# Fitting a helical minibinder to Helicobacter RsfS

This site on Helicobacter ribosomal silencing factor RsfS posed a problem of mixed chemistry. Aromatic and aliphatic side chains lay close to acidic ones, and the neighbouring loops carried polar backbone groups. Covering a nonpolar surface is generally favourable, but covering a polar group strips away its water, a cost that a binder has to repay with a well-placed partner.

Target sequence: MTDDMLHNAQNLAQAVKDILDSKKAESIEIIDVANKGYLSQFVVIATAMAGKHALSLLHYLKEDLKARNVRFYAVDEESEDWIIIDLGEVIVHIFTENHRKKYNIEEFLAKTFKENVNI

Starting binder, 64 residues: SIIAFLEALIEIFKFLIKFVSNALKKYPNSKWYTKPYKKLKRLLKQAKELLKEARAEAKAAGLN

All structures and effects described here came from comparing computed models, and none was measured.

At the start, the binder's first helix laid Leu9, Ile12, Phe13 and Leu16 against target Phe108, while its Phe19 rested on the target's strands. Its second helix met target Leu39, in a loop, through Trp32, Tyr33 and Pro36. Each variant was made from the running best and ranked against it.

## Leu40→Tyr

In the presence of Leu40→Tyr, predicted binding appeared essentially unaffected. The leucine, in the binder's second helix, had no consistent partner on the target, and the tyrosine only grazed target Tyr38. Binder Lys39 also lost its contact with target Val117. The larger ring seemed to add little, and the starting design remained the running best.

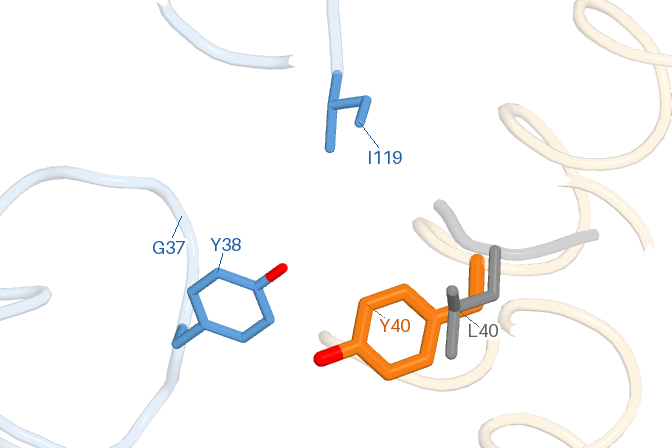
Leu40→Tyr, with the old side chain in gray, the new one in orange, and target Gly37, Tyr38 and Ile119 in blue. In every panel, a dashed line is a polar contact in that particular model; the discussion ignores those that don't recur across predictions.

## Ala23→Leu

The consequence of Ala23→Leu was weakened binding in the prediction. The alanine, in the first helix, had made slight contact with target Ala74. With leucine there, the binder could not be placed reliably on the target. Crowding was a possible cause, but no dependable contacts were available to confirm it. Alanine was kept.

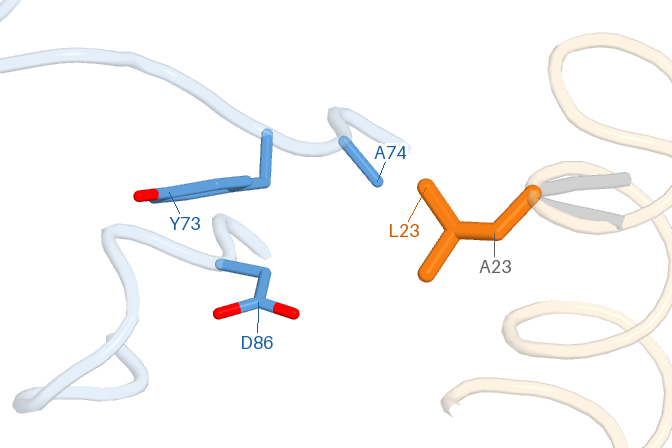
Ala23→Leu, superimposed on the earlier design's pose, with target Tyr73, Ala74 and Asp86.

## Asn22→Tyr

The Asn22→Tyr mutation compromised predicted affinity. This first-helix asparagine had only brushed target Glu78, and the tyrosine variant's position on the target was uncertain, so the contacts left the loss unexplained. The mutation was dropped.

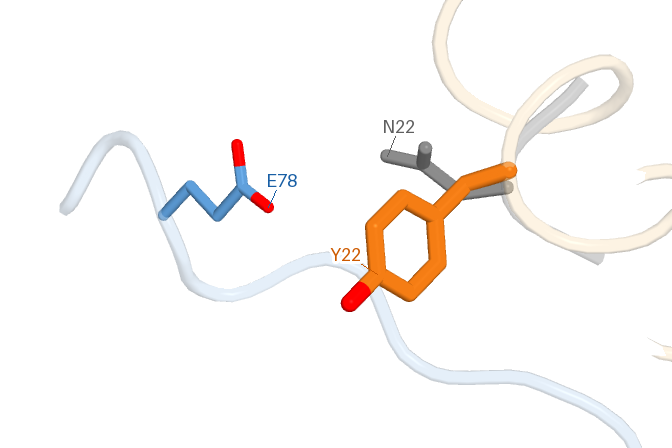
Asn22→Tyr, overlaid on the earlier design's pose, beside target Glu78.

## Phe5→Lys and Phe15→Thr

With Phe5→Lys and Phe15→Thr together, modelled binding appeared enhanced. Both mutations removed aromatic rings from the first helix. Phe5 had rested against target Lys111, whereas Lys5 just reached target Ile119. Phe15 had covered target Trp82 and Ile84, and the smaller threonine retained only Trp82.

Elsewhere, binder Leu9 gained contact with target Thr112, and binder Lys18 lost its salt bridge to target Asp76. Less bulk may have let the helix settle more comfortably, but neither mutation was tested alone. The pair entered the running best.

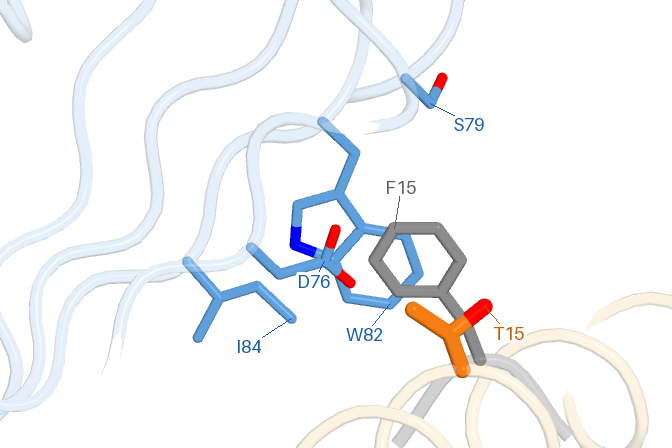
Phe15→Thr among target Asp76, Ser79, Trp82 and Ile84.

## Trp32→Arg

The predicted consequence of Trp32→Arg was greatly strengthened binding. Despite its size, the tryptophan in the second helix had hardly engaged target Leu39. Arginine lay against target Leu39 and Gly88, hydrogen-bonded to the backbone of both, and formed a salt bridge with target Asp86.

Arginine carries a positively charged group of hydrogen-bond donors on a flexible stem, which probably suited a spot where a carboxylate, backbone carbonyls and a leucine came together. Although binder Leu9 lost contact with target Thr112, this variant became the running best.

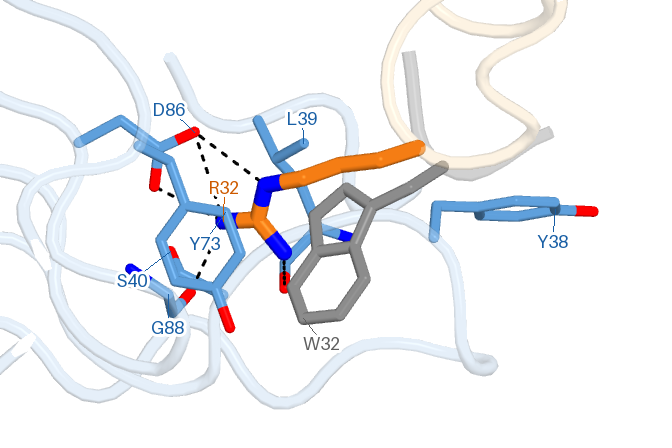
Trp32→Arg with target Tyr38, Leu39, Ser40, Tyr73, Asp86 and Gly88.

## Leu43→Phe

The Leu43→Phe mutation left computed affinity about where it was. The second-helix leucine had packed against target Phe113, while phenylalanine made only glancing contacts with target Thr112, Phe113, Glu115 and Val117. A broader but looser fit apparently offered no advantage, and leucine stayed.

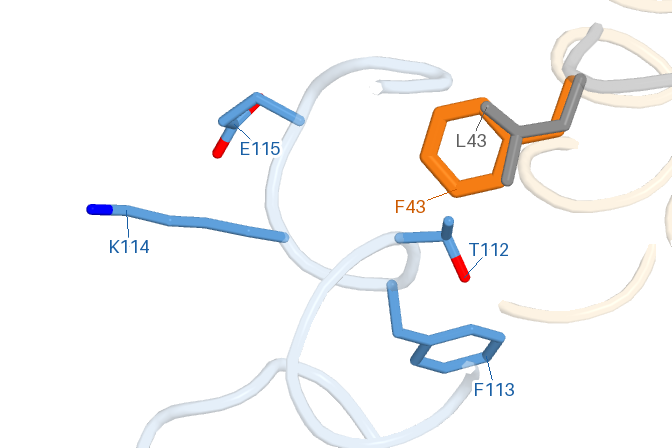
Leu43→Phe beside target Thr112, Phe113, Lys114 and Glu115.

## Ala8→Ile and Thr15→Pro

In the presence of Ala8→Ile and Thr15→Pro, predicted binding appeared little changed. In the first helix, Ala8 had skimmed target Lys102 and Tyr103, and isoleucine packed against Tyr103. Proline kept the threonine's contact with target Trp82, although that tryptophan now met binder Leu16 in place of Ile12. Binder Leu6 also reached target Ile119, and binder Lys39 hydrogen-bonded to the backbone of target Lys114.

Proline lacks the backbone NH that helps hold a helix together, so a cost in helix geometry could have hidden a gain in packing. The pair was not carried forward.

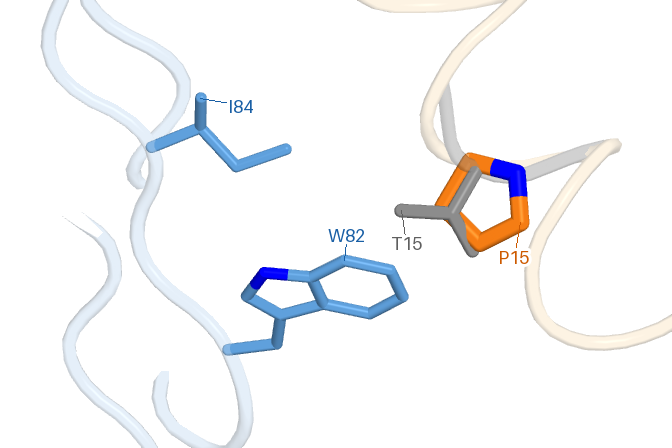
Thr15→Pro with target Trp82 and Ile84.

## Lys18→Met and Phe19→Trp

Combining Lys18→Met with Phe19→Trp resulted in weaker predicted binding. In the running best, Lys18 formed a salt bridge with target Glu78, whereas the uncharged methionine found no lasting contact. Next to it in the first helix, Phe19 had covered target Ala74, Val75, Asp76, Ile84 and Asp86. The larger tryptophan gave up Ala74 and Val75 and reached target Leu39 and Ile91.

Binder Glu11 also lost its polar bonds to target Lys102 and Tyr103. New contacts from binder Leu6, Lys39 and Arg42 to the target's C-terminal stretch apparently did not compensate. Either mutation could have been responsible, and both were dropped.

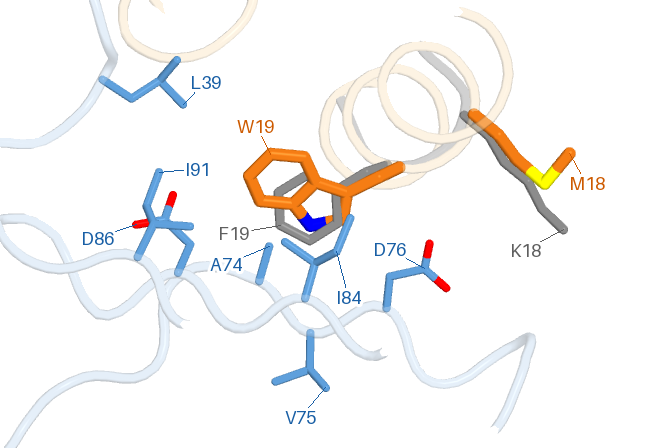
Phe19→Trp and Lys18→Met with target Leu39, Ala74, Val75, Asp76, Ile84, Asp86 and Ile91.

## Glu11→Tyr and Tyr33→His

The Glu11→Tyr and Tyr33→His mutations together severely compromised predicted affinity. Glu11, in the first helix, had formed a salt bridge with target Lys102 and had both packed against and hydrogen-bonded to target Tyr103. Tyr33, in the second, had rested on target Leu39 and hydrogen-bonded to target Asp86.

No trustworthy bound arrangement emerged for the variant. Removing a charge on one helix and shortening a hydrogen-bonding side chain on the other plausibly loosened both, though their shares could not be separated. The running best was unchanged.

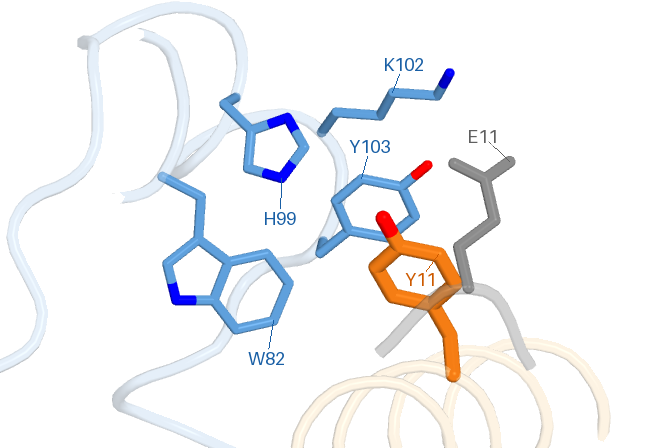
Glu11→Tyr with target Trp82, His99, Lys102 and Tyr103.

## Lys35→Trp

With Lys35→Trp present, modelled binding appeared much the same. Neither side chain at this second-helix position engaged the target consistently, so the added ring presumably buried little of its surface. Lysine was retained.

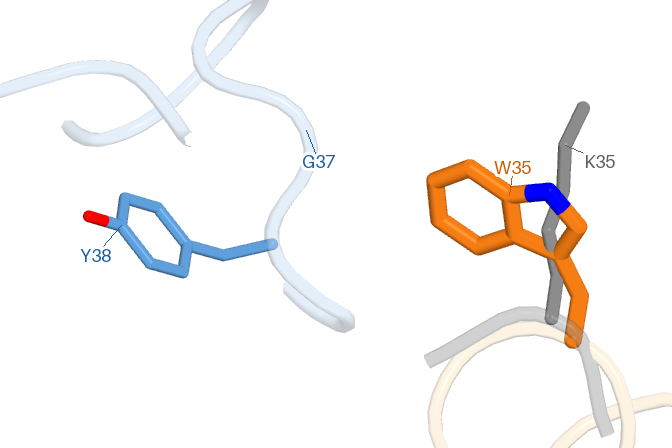
Lys35→Trp with target Gly37 and Tyr38.

## Ala8→Ile

The consequence of Ala8→Ile alone was strengthened binding in the prediction. Where alanine's methyl group had scarcely reached target Lys102 and Tyr103, isoleucine packed against Tyr103, probably covering more of its nonpolar surface. The result also suggested that Pro15 had cancelled this benefit in the earlier pair. Ile8 joined the running best.

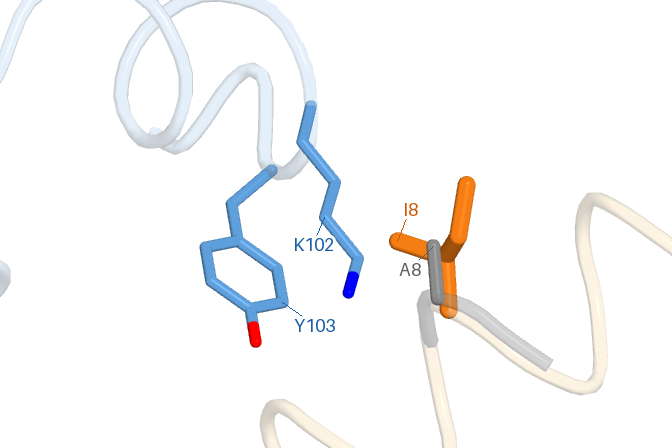
Ala8→Ile beside target Lys102 and Tyr103.

## Arg42→Ile

The Arg42→Ile mutation largely spared predicted affinity. In this background, neither arginine nor isoleucine at this second-helix position held a stable contact with the target, which fitted the neutral result. Arginine remained.

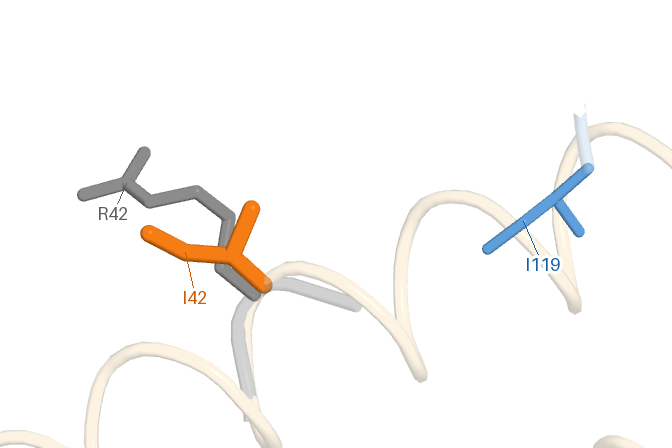
Arg42→Ile with target Ile119.

## Pro36→Gln

In the presence of Pro36→Gln, computed binding appeared enhanced. The second-helix proline had simply leaned on target Leu39. Glutamine packed against target Tyr38 and Leu39 and hydrogen-bonded to the backbone of target Gly37 and Leu39. Its amide probably suited the loop's polar backbone, and removing proline may also have steadied the helix.

Along the first helix, binder Leu6, Leu9 and Phe13 gained contacts with target Ile119, Thr112 and Val117, respectively, while binder Arg32 let go of target Gly88. The variant became the running best.

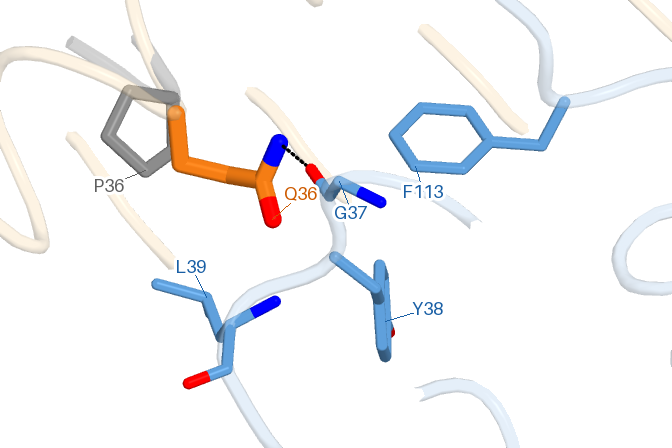
Pro36→Gln with target Gly37, Tyr38, Leu39 and Phe113.

## Ala23→Arg and Leu50→Val

The predicted result of Ala23→Arg with Leu50→Val was much weaker binding. In place of alanine's light contact with target Ala74, Arg23 formed a salt bridge with target Asp86. However, binder Arg32 lost its own bridge to that aspartate, and binder Tyr33 stopped packing against it. The new arginine may therefore have competed for a group that was already well served.

In the second helix, shortening Leu50 to valine removed its contact with target Val117, another possible cause. Binder Ile8, Leu9 and Val20 gained packing, apparently too little to offset these losses. Neither mutation was kept.

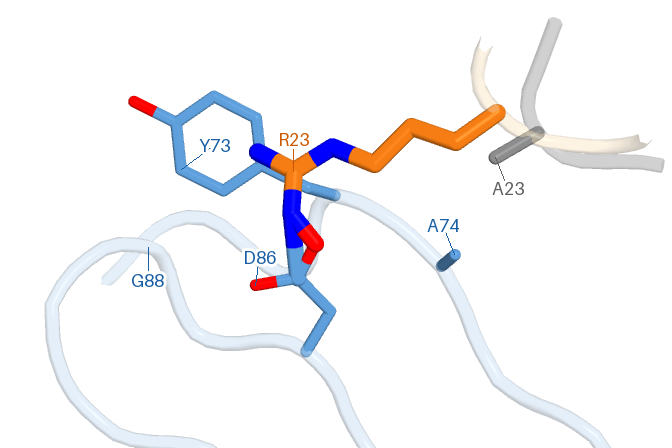
Ala23→Arg with target Tyr73, Ala74, Asp86 and Gly88.

## Glu11→Trp

The Glu11→Trp mutation compromised modelled affinity. Tryptophan lay against target Trp82 and His99, but gave up glutamate's salt bridge to target Lys102 and its hydrogen bond and packing with target Tyr103. Binder Ile12 also lost contact with target Ile105. Aromatic bulk seemed a poor exchange for matched polar interactions, and Glu11 stayed.

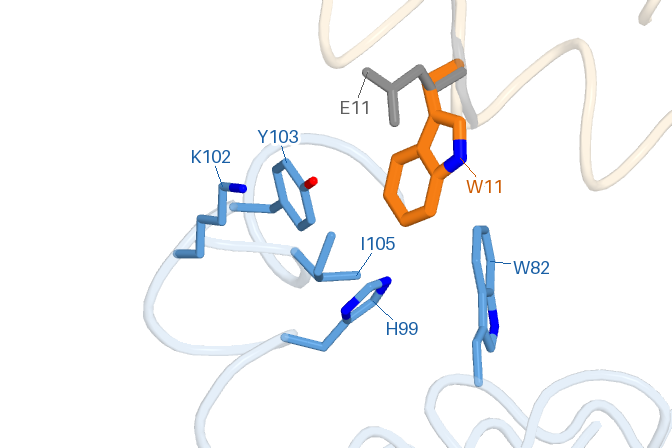
Glu11→Trp among target Trp82, His99, Lys102, Tyr103 and Ile105.

## Glu11→Met and Phe19→His

With Glu11→Met and Phe19→His present, predicted binding appeared sharply diminished. Methionine preserved packing against target Tyr103 but lacked glutamate's salt bridge and hydrogen bond. Histidine still met target Ala74, Ile84 and Asp86 and added a hydrogen bond to Asp86, yet its smaller, more polar ring left target Val75 and Asp76.

Binder Gln36 and Lys39 also lost hydrogen bonds to the backbone of target Leu39 and Lys36, respectively. Both mutations may have contributed, and the pair was set aside.

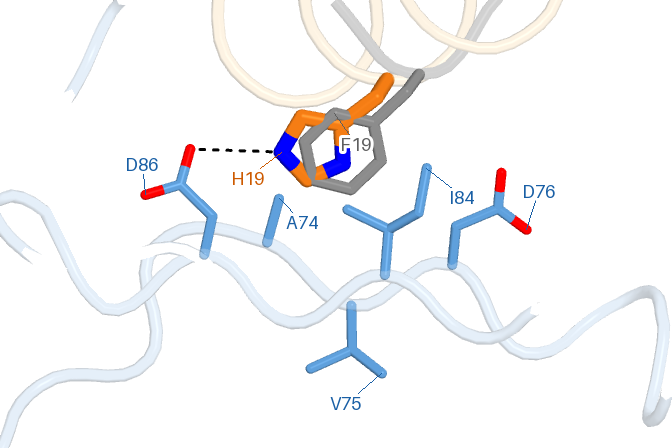
Phe19→His with target Ala74, Val75, Asp76, Ile84 and Asp86.

## Phe13→Leu

The consequence of Phe13→Leu was roughly preserved binding in the prediction. Leucine kept this first-helix position against target Phe108 but no longer reached target Val117. Binder Leu43 also left Val117, while binder Leu9 picked it up and binder Arg32 regained its hydrogen bond and packing with target Gly88. These shifts appeared to balance, and Phe13 was retained.

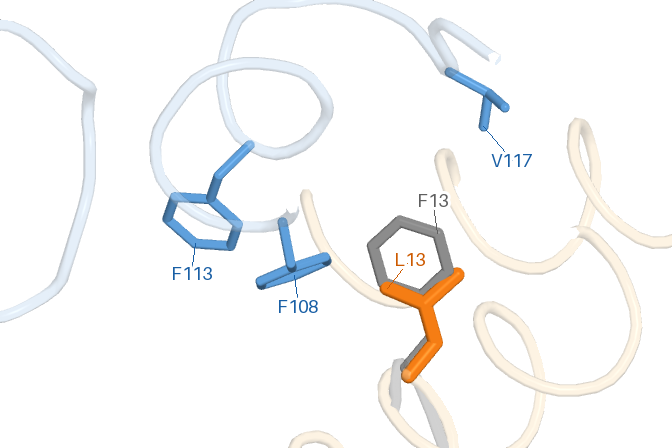
Phe13→Leu with target Phe108, Phe113 and Val117.

## The resulting design

The best design overall was the Pro36→Gln variant, which also carried Phe5→Lys, Ala8→Ile, Phe15→Thr and Trp32→Arg. It ranked far above the start in predicted binding, and its interface was modelled with confidence.

Final sequence: SIIAKLEILIEIFKTLIKFVSNALKKYPNSKRYTKQYKKLKRLLKQAKELLKEARAEAKAAGLN

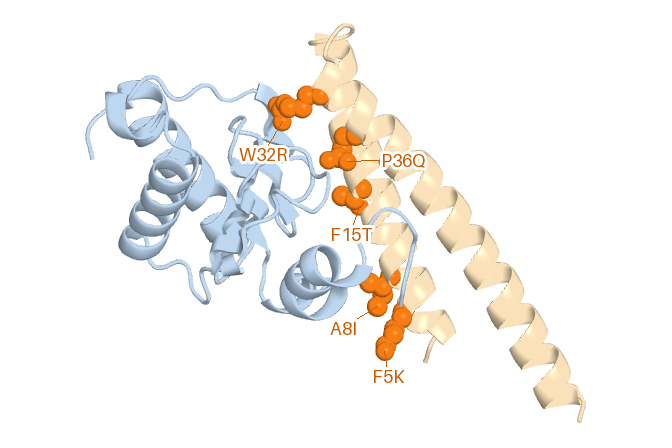
The whole final complex, with the target in pale blue, the binder in pale orange and the side chains that differ from the start as orange spheres.

## What this target wanted from a binder

On the binder's first helix, the predictions favoured a nonpolar face, with Ile8, Leu9, Ile12, Phe13 and Leu16 covering the region around target Tyr103 and Phe108. Isoleucine outranked alanine at position 8, and leucine served about as well as phenylalanine at 13. Binder Glu11 supplied an acidic partner for target Lys102, and binder Phe19 a nonpolar ring for the strands. Every variant that replaced either ranked lower, although Phe19 was never changed alone. Lys5 and Thr15, as a pair, were preferred to phenylalanines.

On the second helix, the predictions favoured side chains that could both pack and hydrogen-bond: Arg32 and Tyr33 at target Asp86, and Arg32 and Gln36 along the loop around target Leu39. Farther along, binder Leu40, Leu43 and Leu50 met the target's C-terminal stretch.

The models argued against larger residues at binder positions 22 and 23, at least those tried, and against displacing the existing partners of target Asp86. Aromatic rings at binder positions 35, 40 and 43 brought no clear predicted gain. A side chain's chemical match to the neighbouring target groups appeared to matter more than added bulk.